# Fitting a minibinder to a DUF721 domain

The site on this DUF721 domain-containing protein from Clostridia mixes aliphatic and aromatic side chains with charged ones, spread over helices, strands and loops. A binder must cover the oily patches without stranding the charges beside them. Every structure and outcome here is a model prediction, not an experimental result.

Target: MSIKKTNESVDSIDIMRISQELILKNRTVYKHLAADIPVQQILDEIIPGLIKLYKDHVVQIVQFKSDLAYINLAVLFDDSYTLTMHQSKIGKSRKLMRAINEKYGPATLTIINYRYDDVQDPEKNSTHLYKARSGKAIWTRKETEENNHE

Starting binder, 73 residues: SEEEAEEAKLAAKKEELRKIKAKVKKSKGGDPAIKAKLLSDLSFVLEHSESIEEFDSLMGWLEDLMKQFEASA

Backbone model:
């Protein structure tokens, strides 16, 4: 009862996954070491596209540090943004991100979407909220004309 | 591998969310419109989350909607 077929099958799958992981890690490291990634140019390309896609639902865009990519953006939404809206828009958002990664190399840009109130809530303690919370706001929504009710 | 560990963590998070979805589906009471929206949003997160980061970020919307559903009961 000591020999299991699953152990033999797992060995070949593990080797393939290990090889793929090493290739991905090496590419990411080489991109960060070998390339002068034009961060501001990429931000100038992607931020207008995100605002056009999400419009008045976005409160802030924050750049944070993470191993996910060279440039990591958190898009922070107000309470008017729903998962139903997100489902209709996530394909376009991923297309924008993929275009950057095709142009500048894999793992250049990642975009994560958060509720603004979650990021601001000190009672919420997930690791991802801490990363977004500690990031630098690079775009902030301006006060709208609705506030000029006169 | 690190990728395998990340995939296993995501799969475990999704399995816990599937248990939550099953409990919501079986629940009695609550606003039926909120229930339907919650089940739809649970399915979206389960089907479309591609990383732990994306899953965790979307959970904020689900938790808020779950609180609304429970309050409507």
């Amino acid at each position: 009862m000591s020999i299991k077929k699953t152990n033999e099958s797992v060995d070949s799958i593990d080797i393939m996954r290990i090889s793929q992981e090493l290739i991905l890690k090496n590419r990411t490291v080489y991109k960060h070491l070998a390339a002068d990634i034009p961060v501001q140019q990429i931000l100038d390309e992607i931020i207008p596209g995100l605002i056009k896609l999400y419009k008045d639902h976005v409160v802030q865009i924050v750049q944070f540090k993470s191993d996910l990519a060279y440039i990591n953006l958190a898009v922070l939404f107000d309470d008017s943004y729903t998962l139903t809206m997100h489902q209709s828009k996530i394909g376009k958002s991923r297309k924008l991100m993929r275009a950057i990664n095709e142009k500048y190399g894999p793992a250049t840009l990642t975009i994560i979407n958060y509720r603004y109130d979650d990021v601001q809530d000190p009672e919420k303690n997930s690791t991802h909220l801490y990363k977004a919370r500690s990031g630098k706001a690079i775009w902030t929504r301006k006060e709208t004309e609705e506030n000029n009710h006169e | 591998s690190e990728e395998e560990a990340e995939e296993a963590k995501l799969a475990a998070k999704k399995e816990e969310l599937r248990k939550i979805k099953a409990k919501v589906k079986k629940s009695k009471g609550g606003d039926p419109a909120i229930k339907a929206k919650l089940l739809s949003d649970l399915s979206f997160v389960l089907e479309h989350s591609e990383s732990i980061e994306e899953f965790d970020s979307l959970m904020g919307w689900l938790e808020d909607l779950m609180k609304q559903f429970e309050a409507s009961a």

The binder meets the target through helix 2, helix 3 and the loop between them. Substitutions are always in the binder, and each design is built on, and compared with, the current lead.

## Helix 3 and the target's strands

What does E3->H + D64->K do to the interaction with the target?

Prediction: It tightens it. On helix 3, K64 forms a salt bridge with target D79, which may outweigh its like charge near target R115 and binder G60's lost hydrogen bond to that arginine. Position 3, on helix 1, goes from slight contact to no lasting one. Both substitutions carry forward.

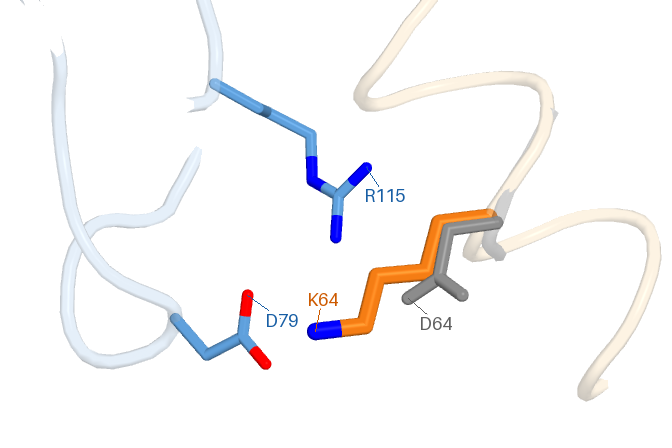
D64->K beside target D79 and R115, with the old side chain gray, the new one orange and target residues blue. In every panel, a dashed line is a polar contact in that particular model; a bond that most other predictions lack is treated as absent in the text.

Does D41->N + E53->M + S57->G bind less or more avidly than the current lead?

Prediction: More avidly. N41, on helix 2, adds a hydrogen bond to target T84. M53 retains target L68, I112 and H128 and reaches F64, a largely oily patch that plausibly suits methionine better than glutamate. G57 gives up serine's hydrogen bond to target N113. The credit cannot be divided, and all three carry forward.

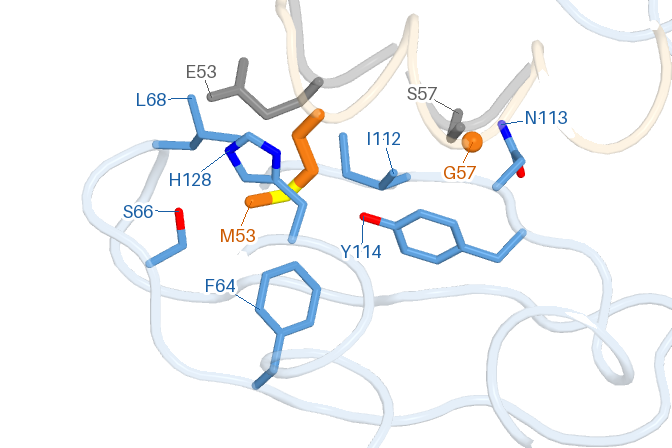
E53->M and S57->G with target F64, L68, I112, N113 and H128.

## Around target R94 and the neighboring helix

Would E54->I + E63->Q bind more weakly or more strongly?

Prediction: Much more weakly, most likely. Isoleucine on helix 3 cannot keep the salt bridge to target R94 and only grazes I112. Binder H48, I52 and M53 also lose contacts, suggesting a wider disturbance. Position 63 stays peripheral.

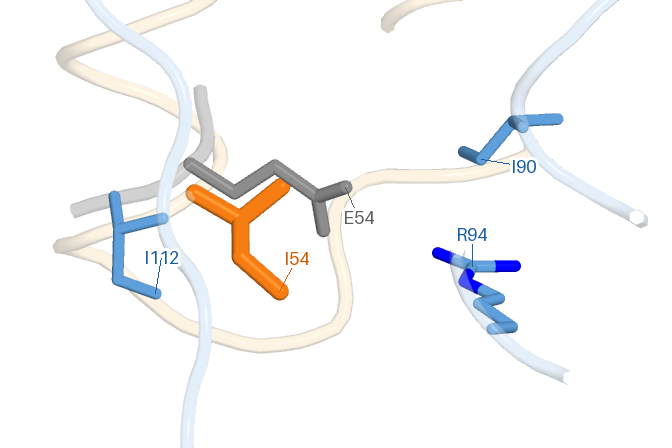
E54->I with target I90, R94 and I112.

What does N41->A + G57->F + L58->F do to the strength of the complex?

Prediction: It weakens it greatly, leaving no reliable binding arrangement. Alanine cannot make asparagine's hydrogen bond to target T84, and a ring replacing G57 may crowd target N113 and Y114, but the cause is unresolved.

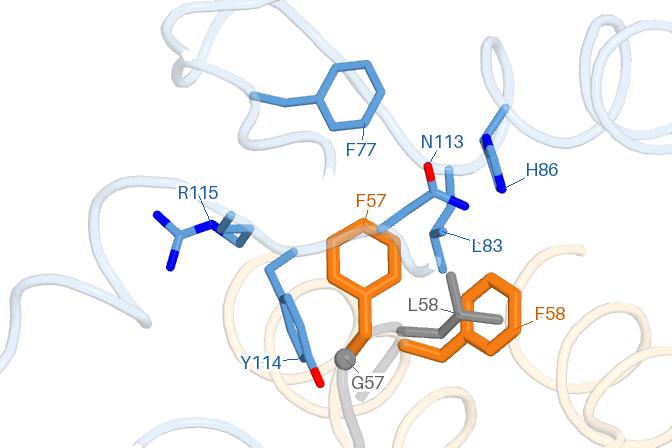
G57->F and L58->F, laid onto the earlier design's pose, near target L83, H86, N113 and Y114.

Does I52->K + E54->D + E63->L improve, impair or maintain binding?

Prediction: It likely impairs it severely. D54 keeps the negative charge but, one methylene shorter, no longer bridges to target R94. K52 gives up isoleucine's packing against target H128, and L63 has no lasting contact. Either loss could contribute.

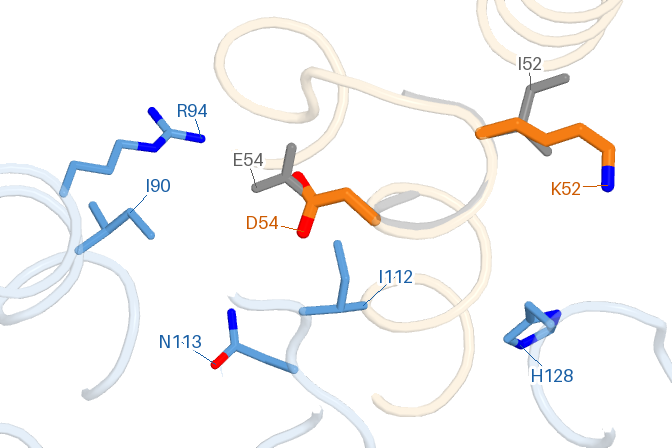
E54->D and I52->K with target R94, I112 and H128.

What happens to binding with F44->G + E54->D?

Prediction: It gets far weaker, with no dependable pose. Glycine removes the ring that lies against target L83, H86, Q87 and I90, and may also destabilize helix 2. The shortened acid at position 54 could add to the damage.

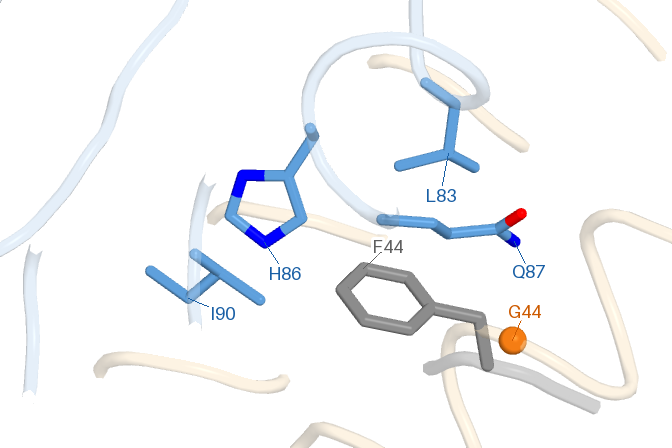
F44->G with target L83, H86, Q87 and I90.

## The margins of the interface

How does K37->E + L42->I affect the interaction?

Prediction: It tightens it. On helix 2, position 37 only brushes target T84 before and after, and position 42 has no persistent target contact, so the contacts do not explain the gain. Both substitutions join the current lead.

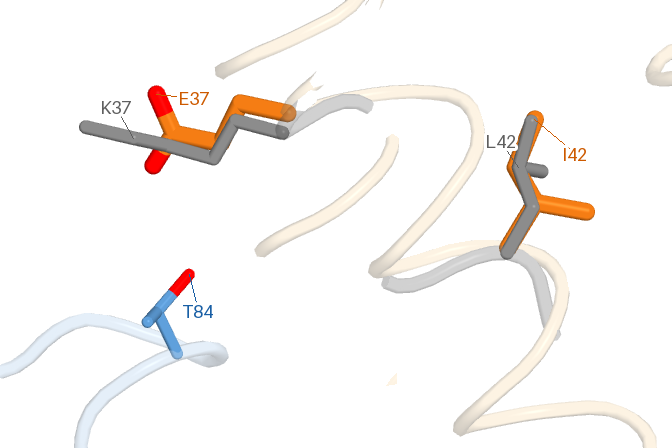
K37->E and L42->I with target T84.

Is E37->S + N41->S + D56->P a less or more avid binder?

Prediction: Far less avid, with no trustworthy pose. Proline lacks the backbone NH that a helix uses and may distort helix 3, while S41 may be too short for asparagine's role at target T84.

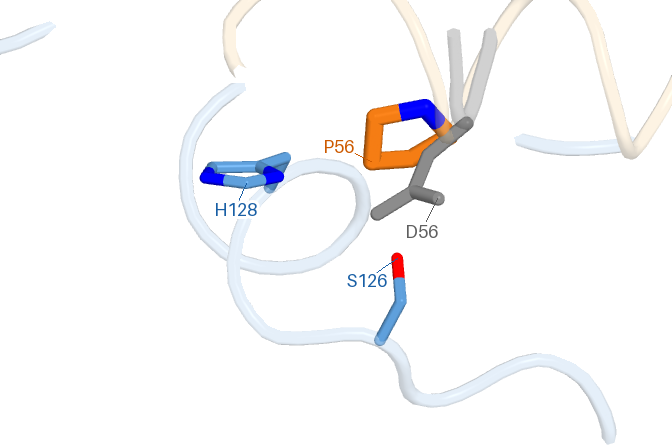
D56->P, laid onto the earlier design's pose, near target S126 and H128.

Would K23->A + L46->I + I52->V weaken or strengthen binding?

Prediction: Probably neither. Positions 23 and 46 make no sustained target contact, and the smaller V52 still rests against target H128. The current lead stays.

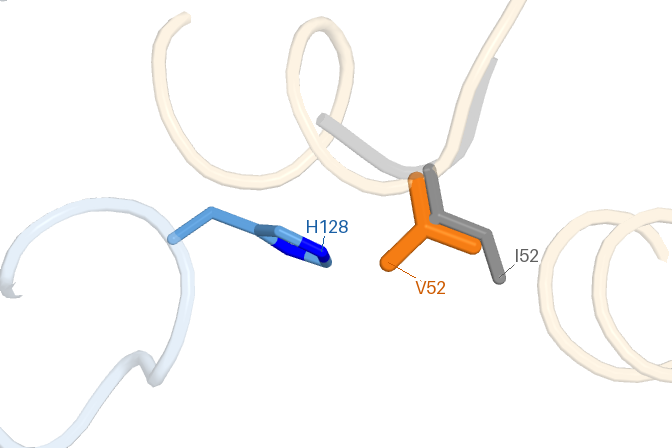
I52->V beside target H128.

What does S51->H + M53->H + L58->D do to the complex's strength?

Prediction: Nothing notable. H53 loses target F64 but keeps L68, I112 and H128, perhaps covering enough of the patch. D58 lies against target L83, and H51, in the loop, makes no lasting contact. None is adopted.

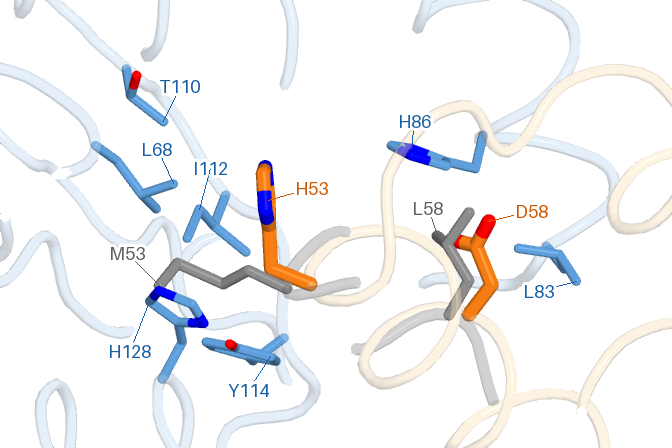
M53->H and L58->D with target L68, L83, I112 and H128.

## Positions 44 and 61 and their surroundings

Is binding improved, impaired or maintained by D56->I + G60->S + W61->M?

Prediction: It is likely much impaired. W61 spans target F77, Y81, T82, L83 and N113 through R115, and hydrogen-bonds to the Y81 backbone. Methionine loses that bond and reaches only target Y81, L83 and H86. Binder E50 and K64 lose their salt bridges too. New contacts, I56 with target H128 and L129 and S60 with R115 and D118, apparently cannot compensate.

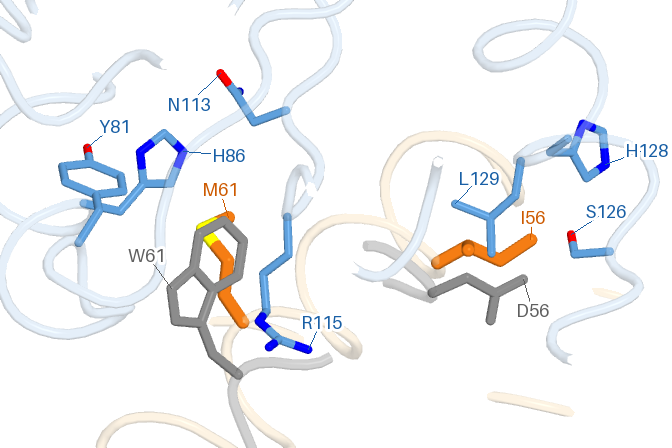
W61->M and D56->I with target Y81, H86, R115, H128 and L129.

What becomes of binding with S40->L + F44->I?

Prediction: It gets far weaker, and the binder sits differently. Neither new helix 2 residue holds a target contact. A branched aliphatic side chain may be a poor replacement for the flat ring against target H86, Q87 and I90.

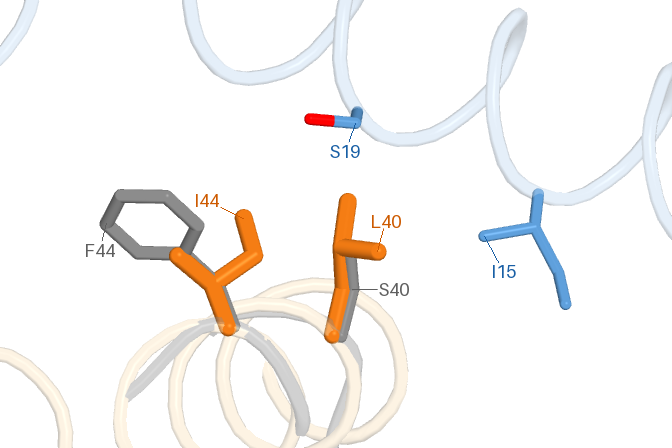
F44->I and S40->L, with the old binder laid onto the new pose, near target I15 and S19.

What does F44->W + D56->S do to the interaction?

Prediction: It loosens it. W44 meets the same target residues as phenylalanine, and binder N41 gains a hydrogen bond to target Q87, but binder E50 loses its salt bridge to target R94. The larger ring may shift the fit; S56 merely skims target S126.

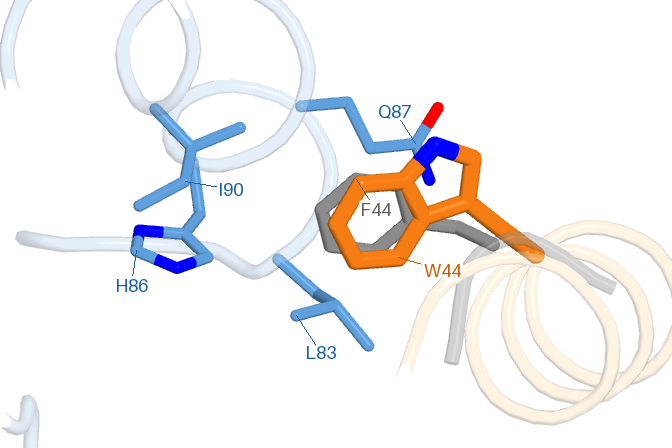
F44->W with target L83, H86, Q87 and I90.

Does F44->Y + M53->L bind less or more avidly?

Prediction: Far less avidly. Y44 hydrogen-bonds to target H86 but leaves I90, and binder N41 switches its hydrogen bond from target T84 to Q87. L53 keeps methionine's partners and adds a backbone hydrogen bond to target Y114. The contacts hardly account for so large a drop.

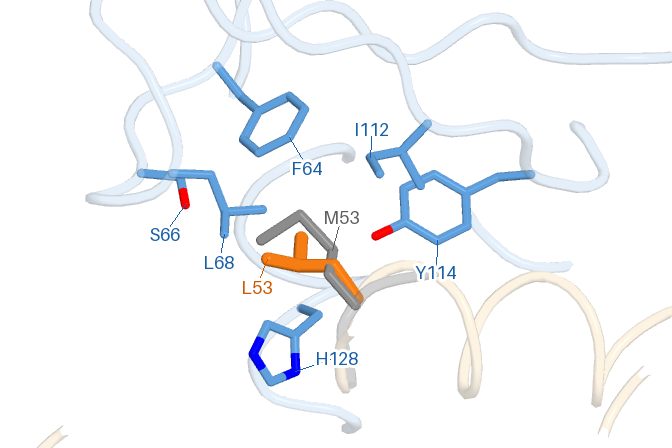
M53->L with target F64, L68, I112, Y114 and H128.

Would H48->W + E50->W + W61->L bind more weakly or more strongly?

Prediction: More weakly, most likely. W48 adds packing against target I90 and R94, but W50 trades the R94 salt bridge for contact with L68. L61 loses the Y81 hydrogen bond and the target strand from N113 to R115. Binder E63 gains a salt bridge while K64 loses one. Added oily contact seems not to repay the losses.

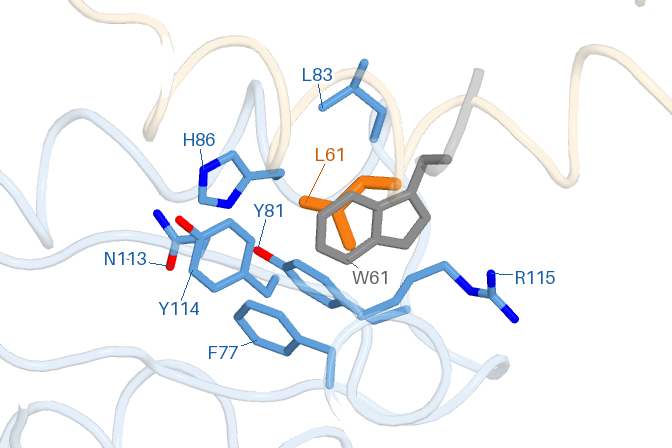
W61->L with target F77, Y81, L83, H86 and R115.

How does F44->Y + E63->Q change the strength of the complex?

Prediction: It weakens it. Again Y44 bonds to target H86 and abandons I90, and binder N41 turns from target T84 to Q87. Q63 remains marginal, so the repeated pattern suggests that the hydroxyl pulls the ring from its preferred seat.

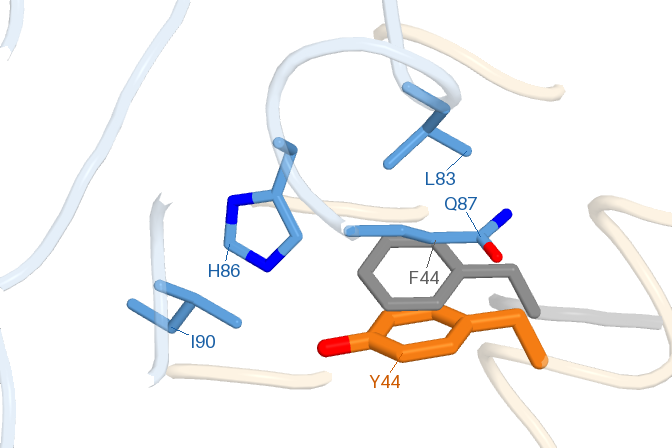
F44->Y with target L83, H86, Q87 and I90.

Should E37->A + F44->Y + V45->I improve, impair or maintain binding?

Prediction: It likely impairs it badly. The binder adopts another pose, with Y44 against target S12, M16, T127 and H128, A37 against target S19, and I45 free of lasting contact. These contacts probably reflect loss of the original fit.

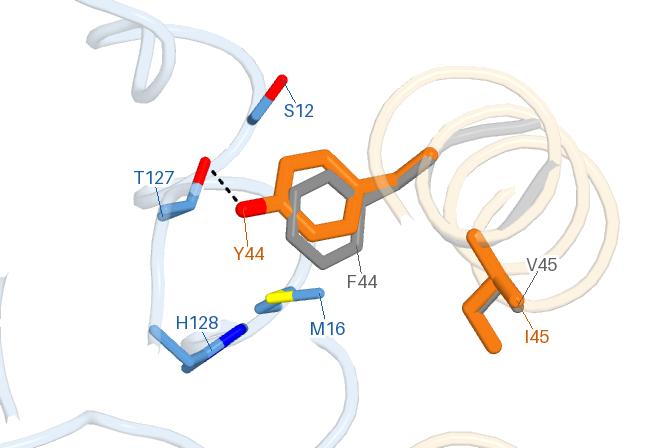
F44->Y and V45->I, with the old binder laid onto the new pose, near target S12, M16, T127 and H128.

## The start of helix 3

What happens to binding with N41->Q + I52->V + M53->E?

Prediction: It gets weaker. Q41 preserves asparagine's contacts, while V52 now only grazes target H128. E53 loses target F64, but so did histidine without a predicted penalty, so a negative charge on this oily patch is the likelier problem.

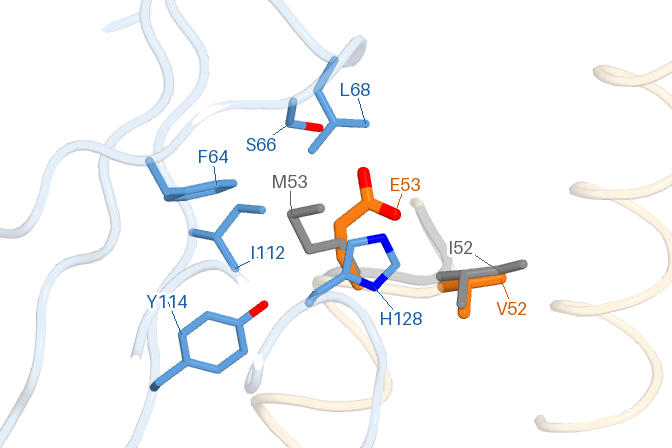
M53->E and I52->V with target F64, L68, I112 and H128.

What does E54->L + L58->F do to the interaction?

Prediction: Nothing notable; the interaction holds. L54 exchanges the salt bridge to target R94 for packing against I112, and F58 settles against target L83 and H86. That bridge is therefore dispensable here, perhaps because new packing offsets it. The current lead stays.

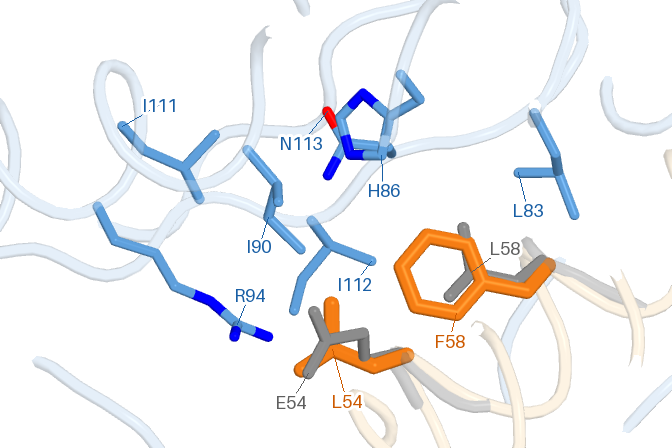
E54->L and L58->F with target L83, H86, R94 and I112.

## What the target wants

The best design carries E3->H + K37->E + D41->N + L42->I + E53->M + S57->G + D64->K. It is predicted to bind far better than the starting binder, with a confidently modelled interface.

Final binder: SEHEAEEAKLAAKKEELRKIKAKVKKSKGGDPAIKAELLSNISFVLEHSESIMEFDGLMGWLEKLMKQFEASA

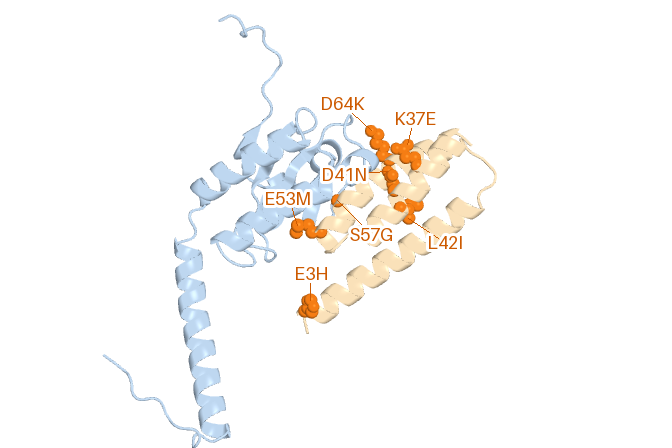
The final complex, with the target pale blue, the binder pale orange and side chains that differ from the start as orange spheres.

The predictions favor two aromatic anchors: binder F44 against target H86, Q87 and I90, and binder W61 across target F77, Y81, L83 and the N113 to R115 strand. Every design replacing either fares worse, although always with other substitutions present.

Around these, they favor an uncharged residue such as methionine at binder position 53, a small aliphatic one at 52 against target H128, and asparagine at 41 for target T84. Binder E50 and E54 pair with target R94, and binder K64 with target D79. Leucine can replace E54 when accompanied by F58, a position that otherwise tolerates varied chemistry.

The computed results argue against isoleucine or aspartate at binder position 54, glutamate at 53 and tyrosine at 44, and more tentatively against proline at 56 or a bulky ring at 57.